A leucine on a strand, set among charged helices and loops, marks this site on a VapC45 PIN-like domain-containing protein. The binder is an antibody Fv, numbered sequentially along each chain. All structures and binding effects here are computed and would need experiments to confirm them.

Target: MSSAQDLRLFLDRSSNSKRLAQALRDMGTDVVTIGERYGVKPAETVKDVRWLSEASSEGRICVGADSSILKNELEIAAVLESSARYLLYPNNNLSARQQIERFQGLLPEMLPLIDRPGPWAYKMTPDGLLEVPEAVLRKRLEDRKRRRE

Starting design and first lead: VH: DVQLQESGPSLVKPSQTLSLTCSVTGDSITDDYRSWIRKFPGNRLEYMGYVTYDGITDYNPSLKSRISITRDTSKNQYYLDLNSVTTEDTATYYCANGQLKYWGQGTLVTVSA VL: DIVLTQSPATLSVTPGNSVSLSCRASQSVGSRFHWYQQKSHESPRLLIKAFGRLASGIPSRFSGSGSGTDFTLSINSVETEDFGMYFCQQSDPGNYTFGGGTKLEIK

Modelled complex:
Amino acid sequence: MSSAQDLRLFLDRSSNSKRLAQALRDMGTDVVTIGERYGVKPAETVKDVRWLSEASSEGRICVGADSSILKNELEIAAVLESSARYLLYPNNNLSARQQIERFQGLLPEMLPLIDRPGPWAYKMTPDGLLEVPEAVLRKRLEDRKRRRE
Amino acid sequence: DVQLQESGPSLVKPSQTLSLTCSVTGDSITDDYRSWIRKFPGNRLEYMGYVTYDGITDYNPSLKSRISITRDTSKNQYYLDLNSVTTEDTATYYCANGQLKYWGQGTLVTVSA
Amino acid sequence: DIVLTQSPATLSVTPGNSVSLSCRASQSVGSRFHWYQQKSHESPRLLIKAFGRLASGIPSRFSGSGSGTDFTLSINSVETEDFGMYFCQQSDPGNYTFGGGTKLEIK
């Protein structure tokens, strides 16, 4: 049905790697990094709501390696508000080679997601894509708000 | 090697609370959610609910008023409490990881007067 | 609740033959669909994970197909170790349900 050529990706600050971007392009995907989109210096400070909403409006699935985007109040809120679609490496400890191998192995599981509207998030685990339910994200957001107040 | 192990009483009286522990080795429960599932006599499986590392839960609506799933990340354990049990709660109880790939061996809990 | 209806309830097969097990969902579940095997006195074993992918360590004679509401587990050239119960499962967040099972038995 779909192929890697139909996958449009946005690499966030935590996955903003030339090696990873090139390997994803070699698999046939359409990749933009946050540094390419905004410039190397501005990419360091562009607000989450801005790049999330712009990536989403361009039909891009976001890729990252820092799960804090799904754990912290303001970042969760930005993901939900932007209807972002997210693929996350489980942690920031994988080498570029390990990230490439993981993505390539999970590519068949990503293809059915190409047309699925956000918000959604999956962790790229060794055993497959693991959904982070929207209900969990909304409950976590409310829990964080409650603790702050 | 990832291993999950259920523990707790095998016999519980009606109206009491069924309490089980899942001990996890070879994997950390600090990543994603951890599940409880039960199998009734007659081979019907029921997903009971999950808890995340930070305590967020989502429960089967049929159990929502009676169920509590909690965790202790320092012990790498998570727990099931099912209140006000009846004989209809007699089942084999399993713990499992979020992808339901790794399952415990299962523990039969009989609810009988 | 999303109801999963498995058919047939029992399927008798001679080893070496191929079989297909059916599971129908009461509403579309997309790629959130899974298959499990459970032999006597064992825990469920994941066969087909989400997106129709074969789980790690599962023999290639198993395959999952289908989309929307109709799903099939196929076993090419059934082996004696394959006899047991098979369950489908859907993973709509917050509302996971299982099918009633199909017993695969020797003919």

Step 1. How would heavy-chain Q99H+K101L with light-chain G94D change the interaction? In CDR-H3, Q99 hydrogen-bonds to target T125 and G128 and touches L130, while K101 salt-bridges target D127. G94 has no steady contact.

Result: It is predicted to strengthen it, and this becomes the current lead. H99 keeps the T125 bond and lies against target D127, G128 and L130. L101 loses the salt bridge, and D94 grazes target A135. The histidine's broader fit may help, but no replacement is tested alone.

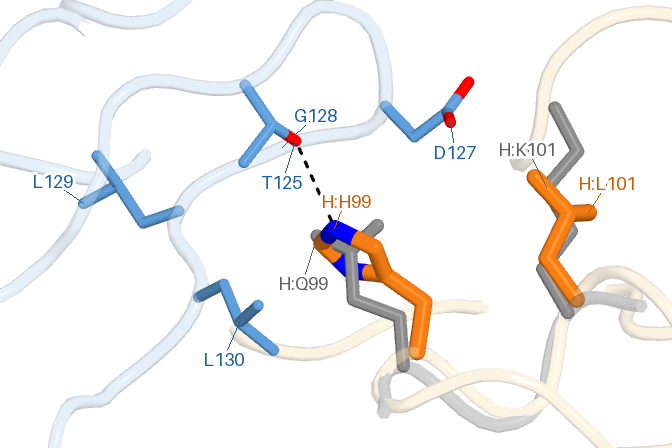
Heavy-chain Q99H+K101L near target T125, D127 and L130, with old side chains gray, new ones orange and target residues blue. Throughout, dashed lines are the polar contacts of just the one model drawn; the description keeps to bonds found in a majority of the models.

Step 2. Does heavy-chain Y50V+G98L with light-chain R53Y improve binding? Y50 rests on target V136, G98 skims L130, and R53 touches P108 and salt-bridges E109.

Result: No, predicted binding is far worse. No reliable pose emerges, so contacts cannot explain the loss.

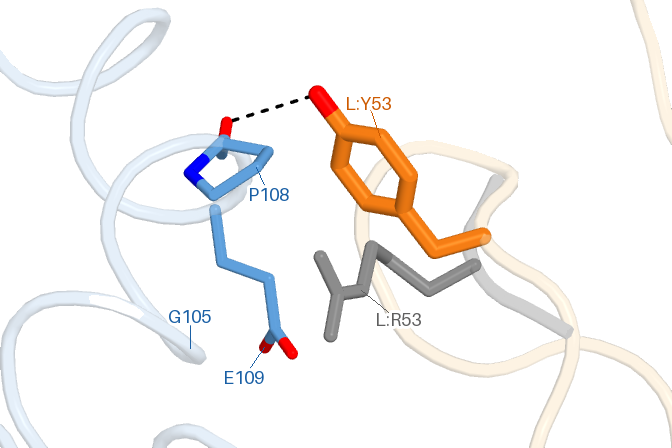
Light-chain R53Y with target G105, P108 and E109.

Step 3. Is heavy-chain T57S with light-chain K49L a gain or a loss? T57's backbone bonds to target K139. K49, a framework residue, salt-bridges target E109 and bonds to D127's backbone.

Result: Seemingly a large loss in predicted binding. The pose is too uncertain to assign a cause.

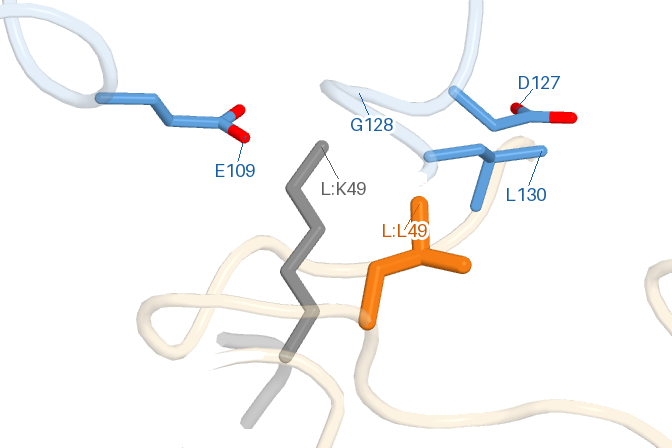
Light-chain K49L with target E109 and D127.

Step 4. How would heavy-chain D58G with light-chain D92K affect binding? D58, in CDR-H2, salt-bridges target K139. D92 has no steady partner.

Result: The prediction is stronger binding, and both replacements join the current lead. G58 hardly reaches K139 and K92 makes no lasting contact, but light-chain D94 now salt-bridges K139. Removing one acid may free the target lysine to pair with another.

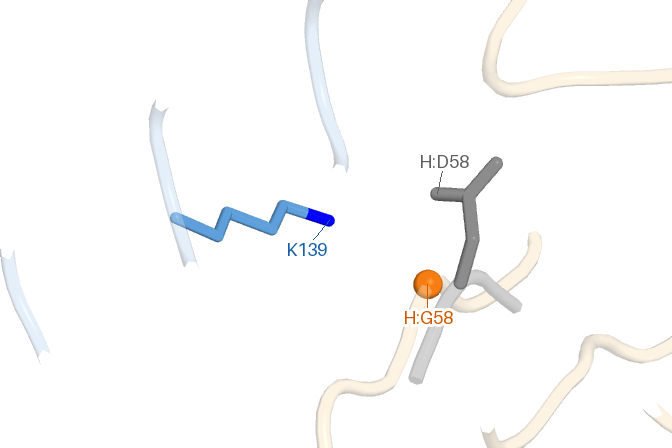
Heavy-chain D58G beside target K139.

Step 5. Does heavy-chain D32V with light-chain F51Y+S91A bind better? D32 touches target L130, F51 in CDR-L2 lies on E109, P112 and L113, and S91 has no steady contact.

Result: No, computed binding is worse. V32 meets target K123 and L130, while A91 stays unengaged. Y51 hydrogen-bonds to target R116 but leaves E109 and P112, and heavy-chain H99 loses target T125. The added hydroxyl may draw the ring off its seat.

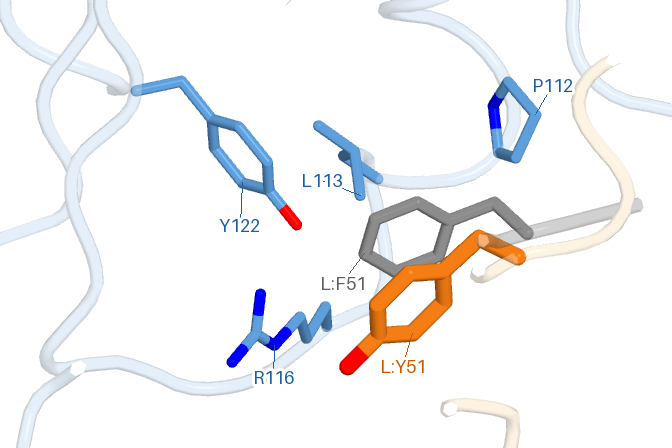
Light-chain F51Y near target P112, L113 and R116, with the old binder laid onto the new pose.

Step 6. Would heavy-chain Y53L+Y102F be a gain or a loss? Y53 leans on target K71, and Y102 brushes D127.

Result: A large predicted loss. Neither new residue holds a contact, and heavy-chain H99 loses target T125, D127 and G128. The damage seems to spread beyond the replaced side chains.

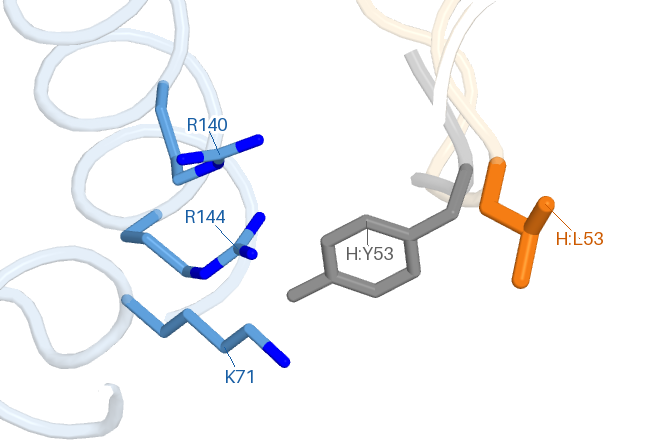
Heavy-chain Y53L with target K71, R140 and R144.

Step 7. How would heavy-chain Y53H+I56V change the interaction? Y53 touches target K71, and I56 sits against the helix bearing V136, K139, R140 and D143.

Result: It is expected to weaken it. H53 keeps K71, but V56 misses D143, and light-chain D94 loses its bridge to target K139. Valine may be too short to span this helix face.

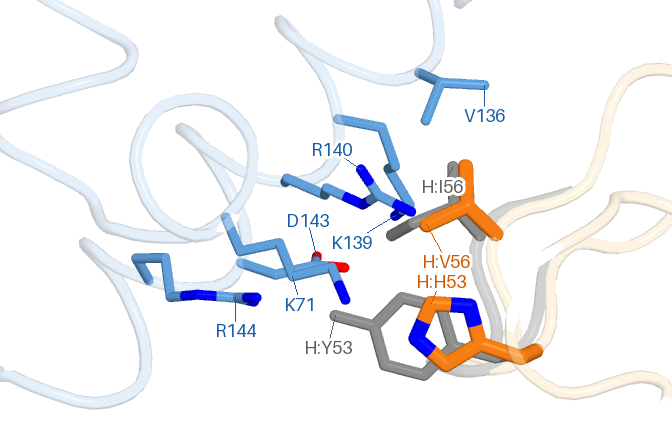
Heavy-chain Y53H+I56V with target K71, V136, K139 and D143.

Step 8. Does heavy-chain Y50F+I56F with light-chain D94G raise affinity? Y50 and I56 share target V136, I56 also covers K139, R140 and D143, and D94 salt-bridges K139.

Result: No, predicted affinity falls sharply. F50 keeps V136, F56 loses it, and G94 cannot form the bridge. A poorly fitting ring and the missing charge could both contribute.

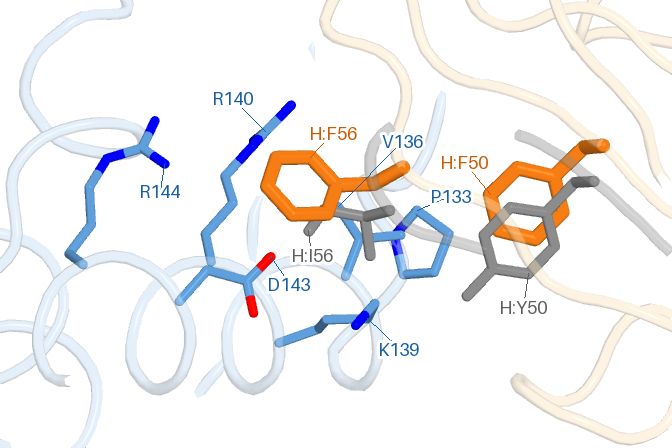
Heavy-chain Y50F+I56F with target V136, K139 and R140.

Step 9. Is heavy-chain I29D+Y33F+L101K a gain or a loss? In CDR-H1, I29 has no steady contact and Y33 touches target L130. L101 rests on target D127.

Result: Seemingly a gain in modelled binding, and all three enter the current lead. F33 settles on target P133 and V136, and K101 restores the D127 salt bridge. D29 stays unengaged, while heavy-chain D32 pairs with target K123. Nonpolar packing and charge pairing plausibly both help, though their shares are unknown.

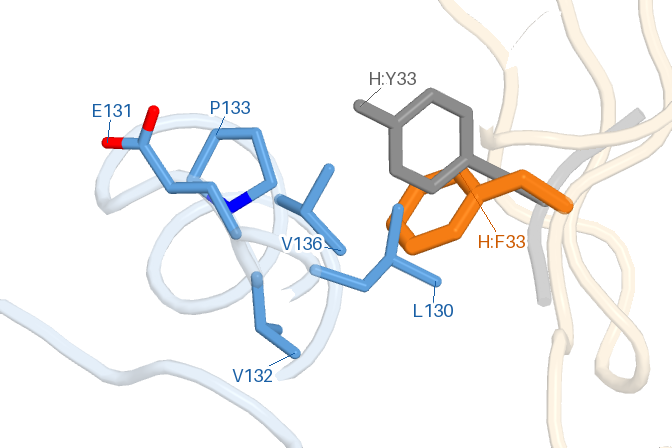
Heavy-chain Y33F with target L130, P133 and V136.

Step 10. What would heavy-chain T30Q+Y50E+T57S do to binding? T30 touches target P90, Y50 touches V136, and T57's backbone bonds to K139.

Result: It would weaken it greatly, by prediction. Q30 keeps P90 and adds target P126, but E50 and S57 lose their contacts, and heavy-chain F33 leaves V136. An acid probably suits this nonpolar spot poorly.

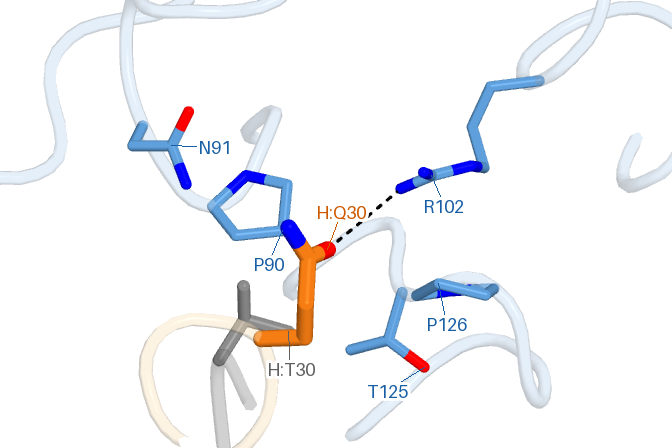
Heavy-chain T30Q with target P90 and P126.

Step 11. Does heavy-chain T30Q+Y102N with light-chain R53Y bind better? T30 touches target P90 and Y102 grazes D127. R53 bonds to target G105's backbone, lies on P108 and salt-bridges E109.

Result: No, modelled binding is worse. Q30 keeps P90, N102 loses contact, and Y53 only rests on E109. Light-chain F51 also loses target E109, L113 and Y122, so the arginine may help seat CDR-L2.

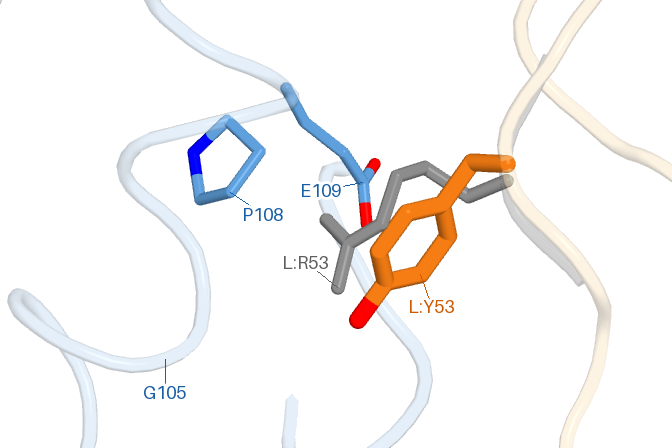
Light-chain R53Y beside target G105, P108 and E109.

Step 12. Would heavy-chain I56L with light-chain D94S be a gain or a loss? I56 spans target V136, K139, R140 and D143, and D94 pairs with K139.

Result: Seemingly a loss in computed binding. L56 misses V136, and S94 merely brushes target A135. Isoleucine's shape may fit best, but every variant at heavy-chain 56 also loses the K139 salt bridge, so the effects are entangled.

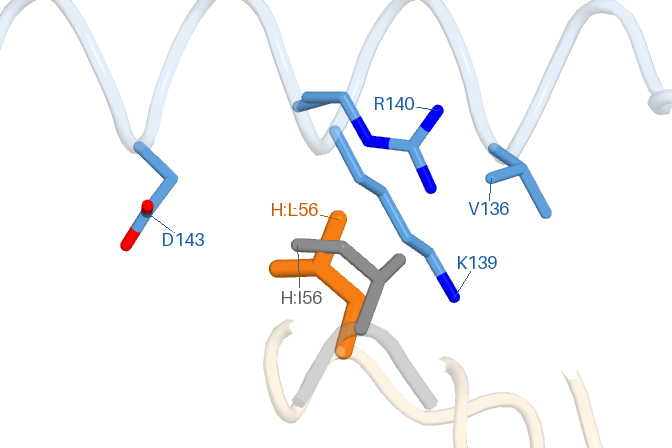
Heavy-chain I56L with target V136, K139, R140 and D143.

Step 13. How would heavy-chain D31M+H99Y with light-chain F51L change the interaction? D31 touches target L130. H99 bonds to target T125 and lies on D127, G128 and L130. F51 covers target E109, P112, L113, Y122 and L129.

Result: It is predicted to weaken it. M31 reaches target K71 and K123, but Y99 gives up T125 and G128, and L51 holds no steady contact. Leucine probably cannot cover the patch as the flat ring does.

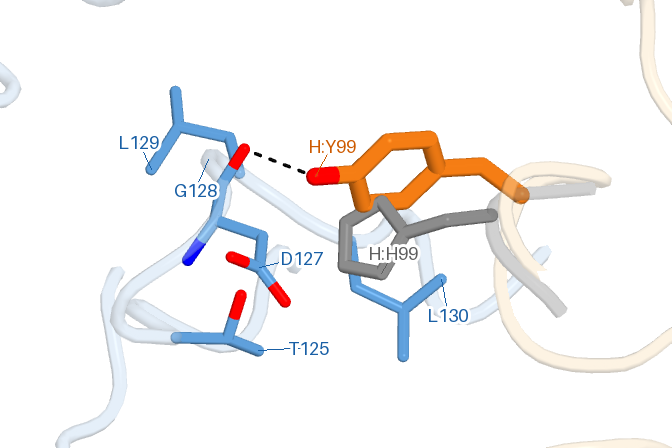
Heavy-chain H99Y with target T125, D127, G128 and L130.

Step 14. Does light-chain S31T+K49M improve binding? S31 has no steady contact, while K49 salt-bridges target E109 and bonds to D127's backbone.

Result: No, predicted binding stays about the same, and the current lead stands. T31 skims target P112 and R116, M49 rests on D127, and heavy-chain H99 switches its hydrogen bond from target T125 to D127. New contacts may offset the lost ones, so K49's charge appears dispensable here.

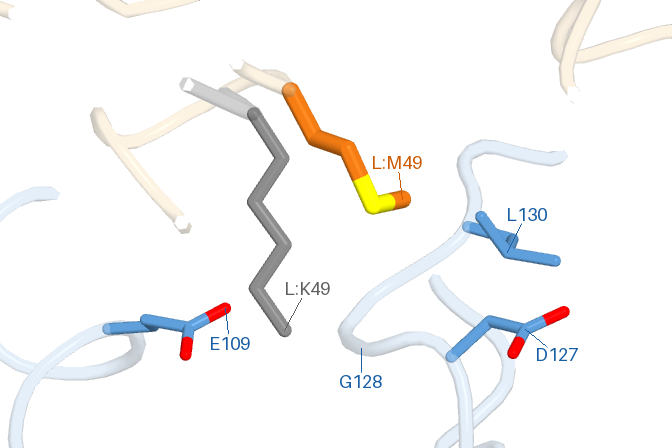
Light-chain K49M with target E109 and D127.

The best design comes from step 9 and is predicted to bind far better than the start. It carries heavy-chain I29D+Y33F+D58G+Q99H and light-chain D92K+G94D.

Final design: VH: DVQLQESGPSLVKPSQTLSLTCSVTGDSDTDDFRSWIRKFPGNRLEYMGYVTYDGITGYNPSLKSRISITRDTSKNQYYLDLNSVTTEDTATYYCANGHLKYWGQGTLVTVSA VL: DIVLTQSPATLSVTPGNSVSLSCRASQSVGSRFHWYQQKSHESPRLLIKAFGRLASGIPSRFSGSGSGTDFTLSINSVETEDFGMYFCQQSKPDNYTFGGGTKLEIK

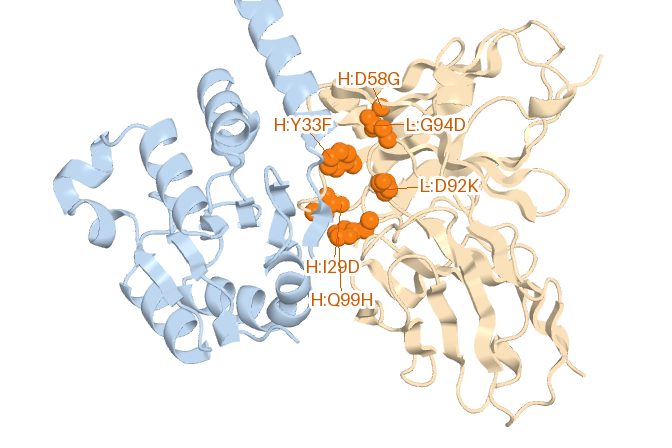
The whole final complex, with the target pale blue, the binder pale orange and side chains that differ from the start as orange spheres.

What does this target want? The predictions favor nonpolar packing bordered by matched charges. On the heavy chain, they favor aromatic F33 and Y50 over target P133 and V136, branched I56 along the adjoining helix face, Y53 against target K71, and H99 beside target T125 and L130. On the light chain, they favor the F51 ring on the patch around target P112 and L113.

Around these, they favor acids facing target bases: heavy-chain D32 for K123, heavy-chain D54 for R140 and R144, and light-chain D94 for K139. In return, heavy-chain K101 faces target D127 and light-chain R53 faces target E109.

The predictions discourage replacing heavy-chain Y50, Y53, I56, T57 or Y102, or light-chain F51, R53 or D94, even with similar side chains. Every replacement is tested in company, so these preferences remain inferences.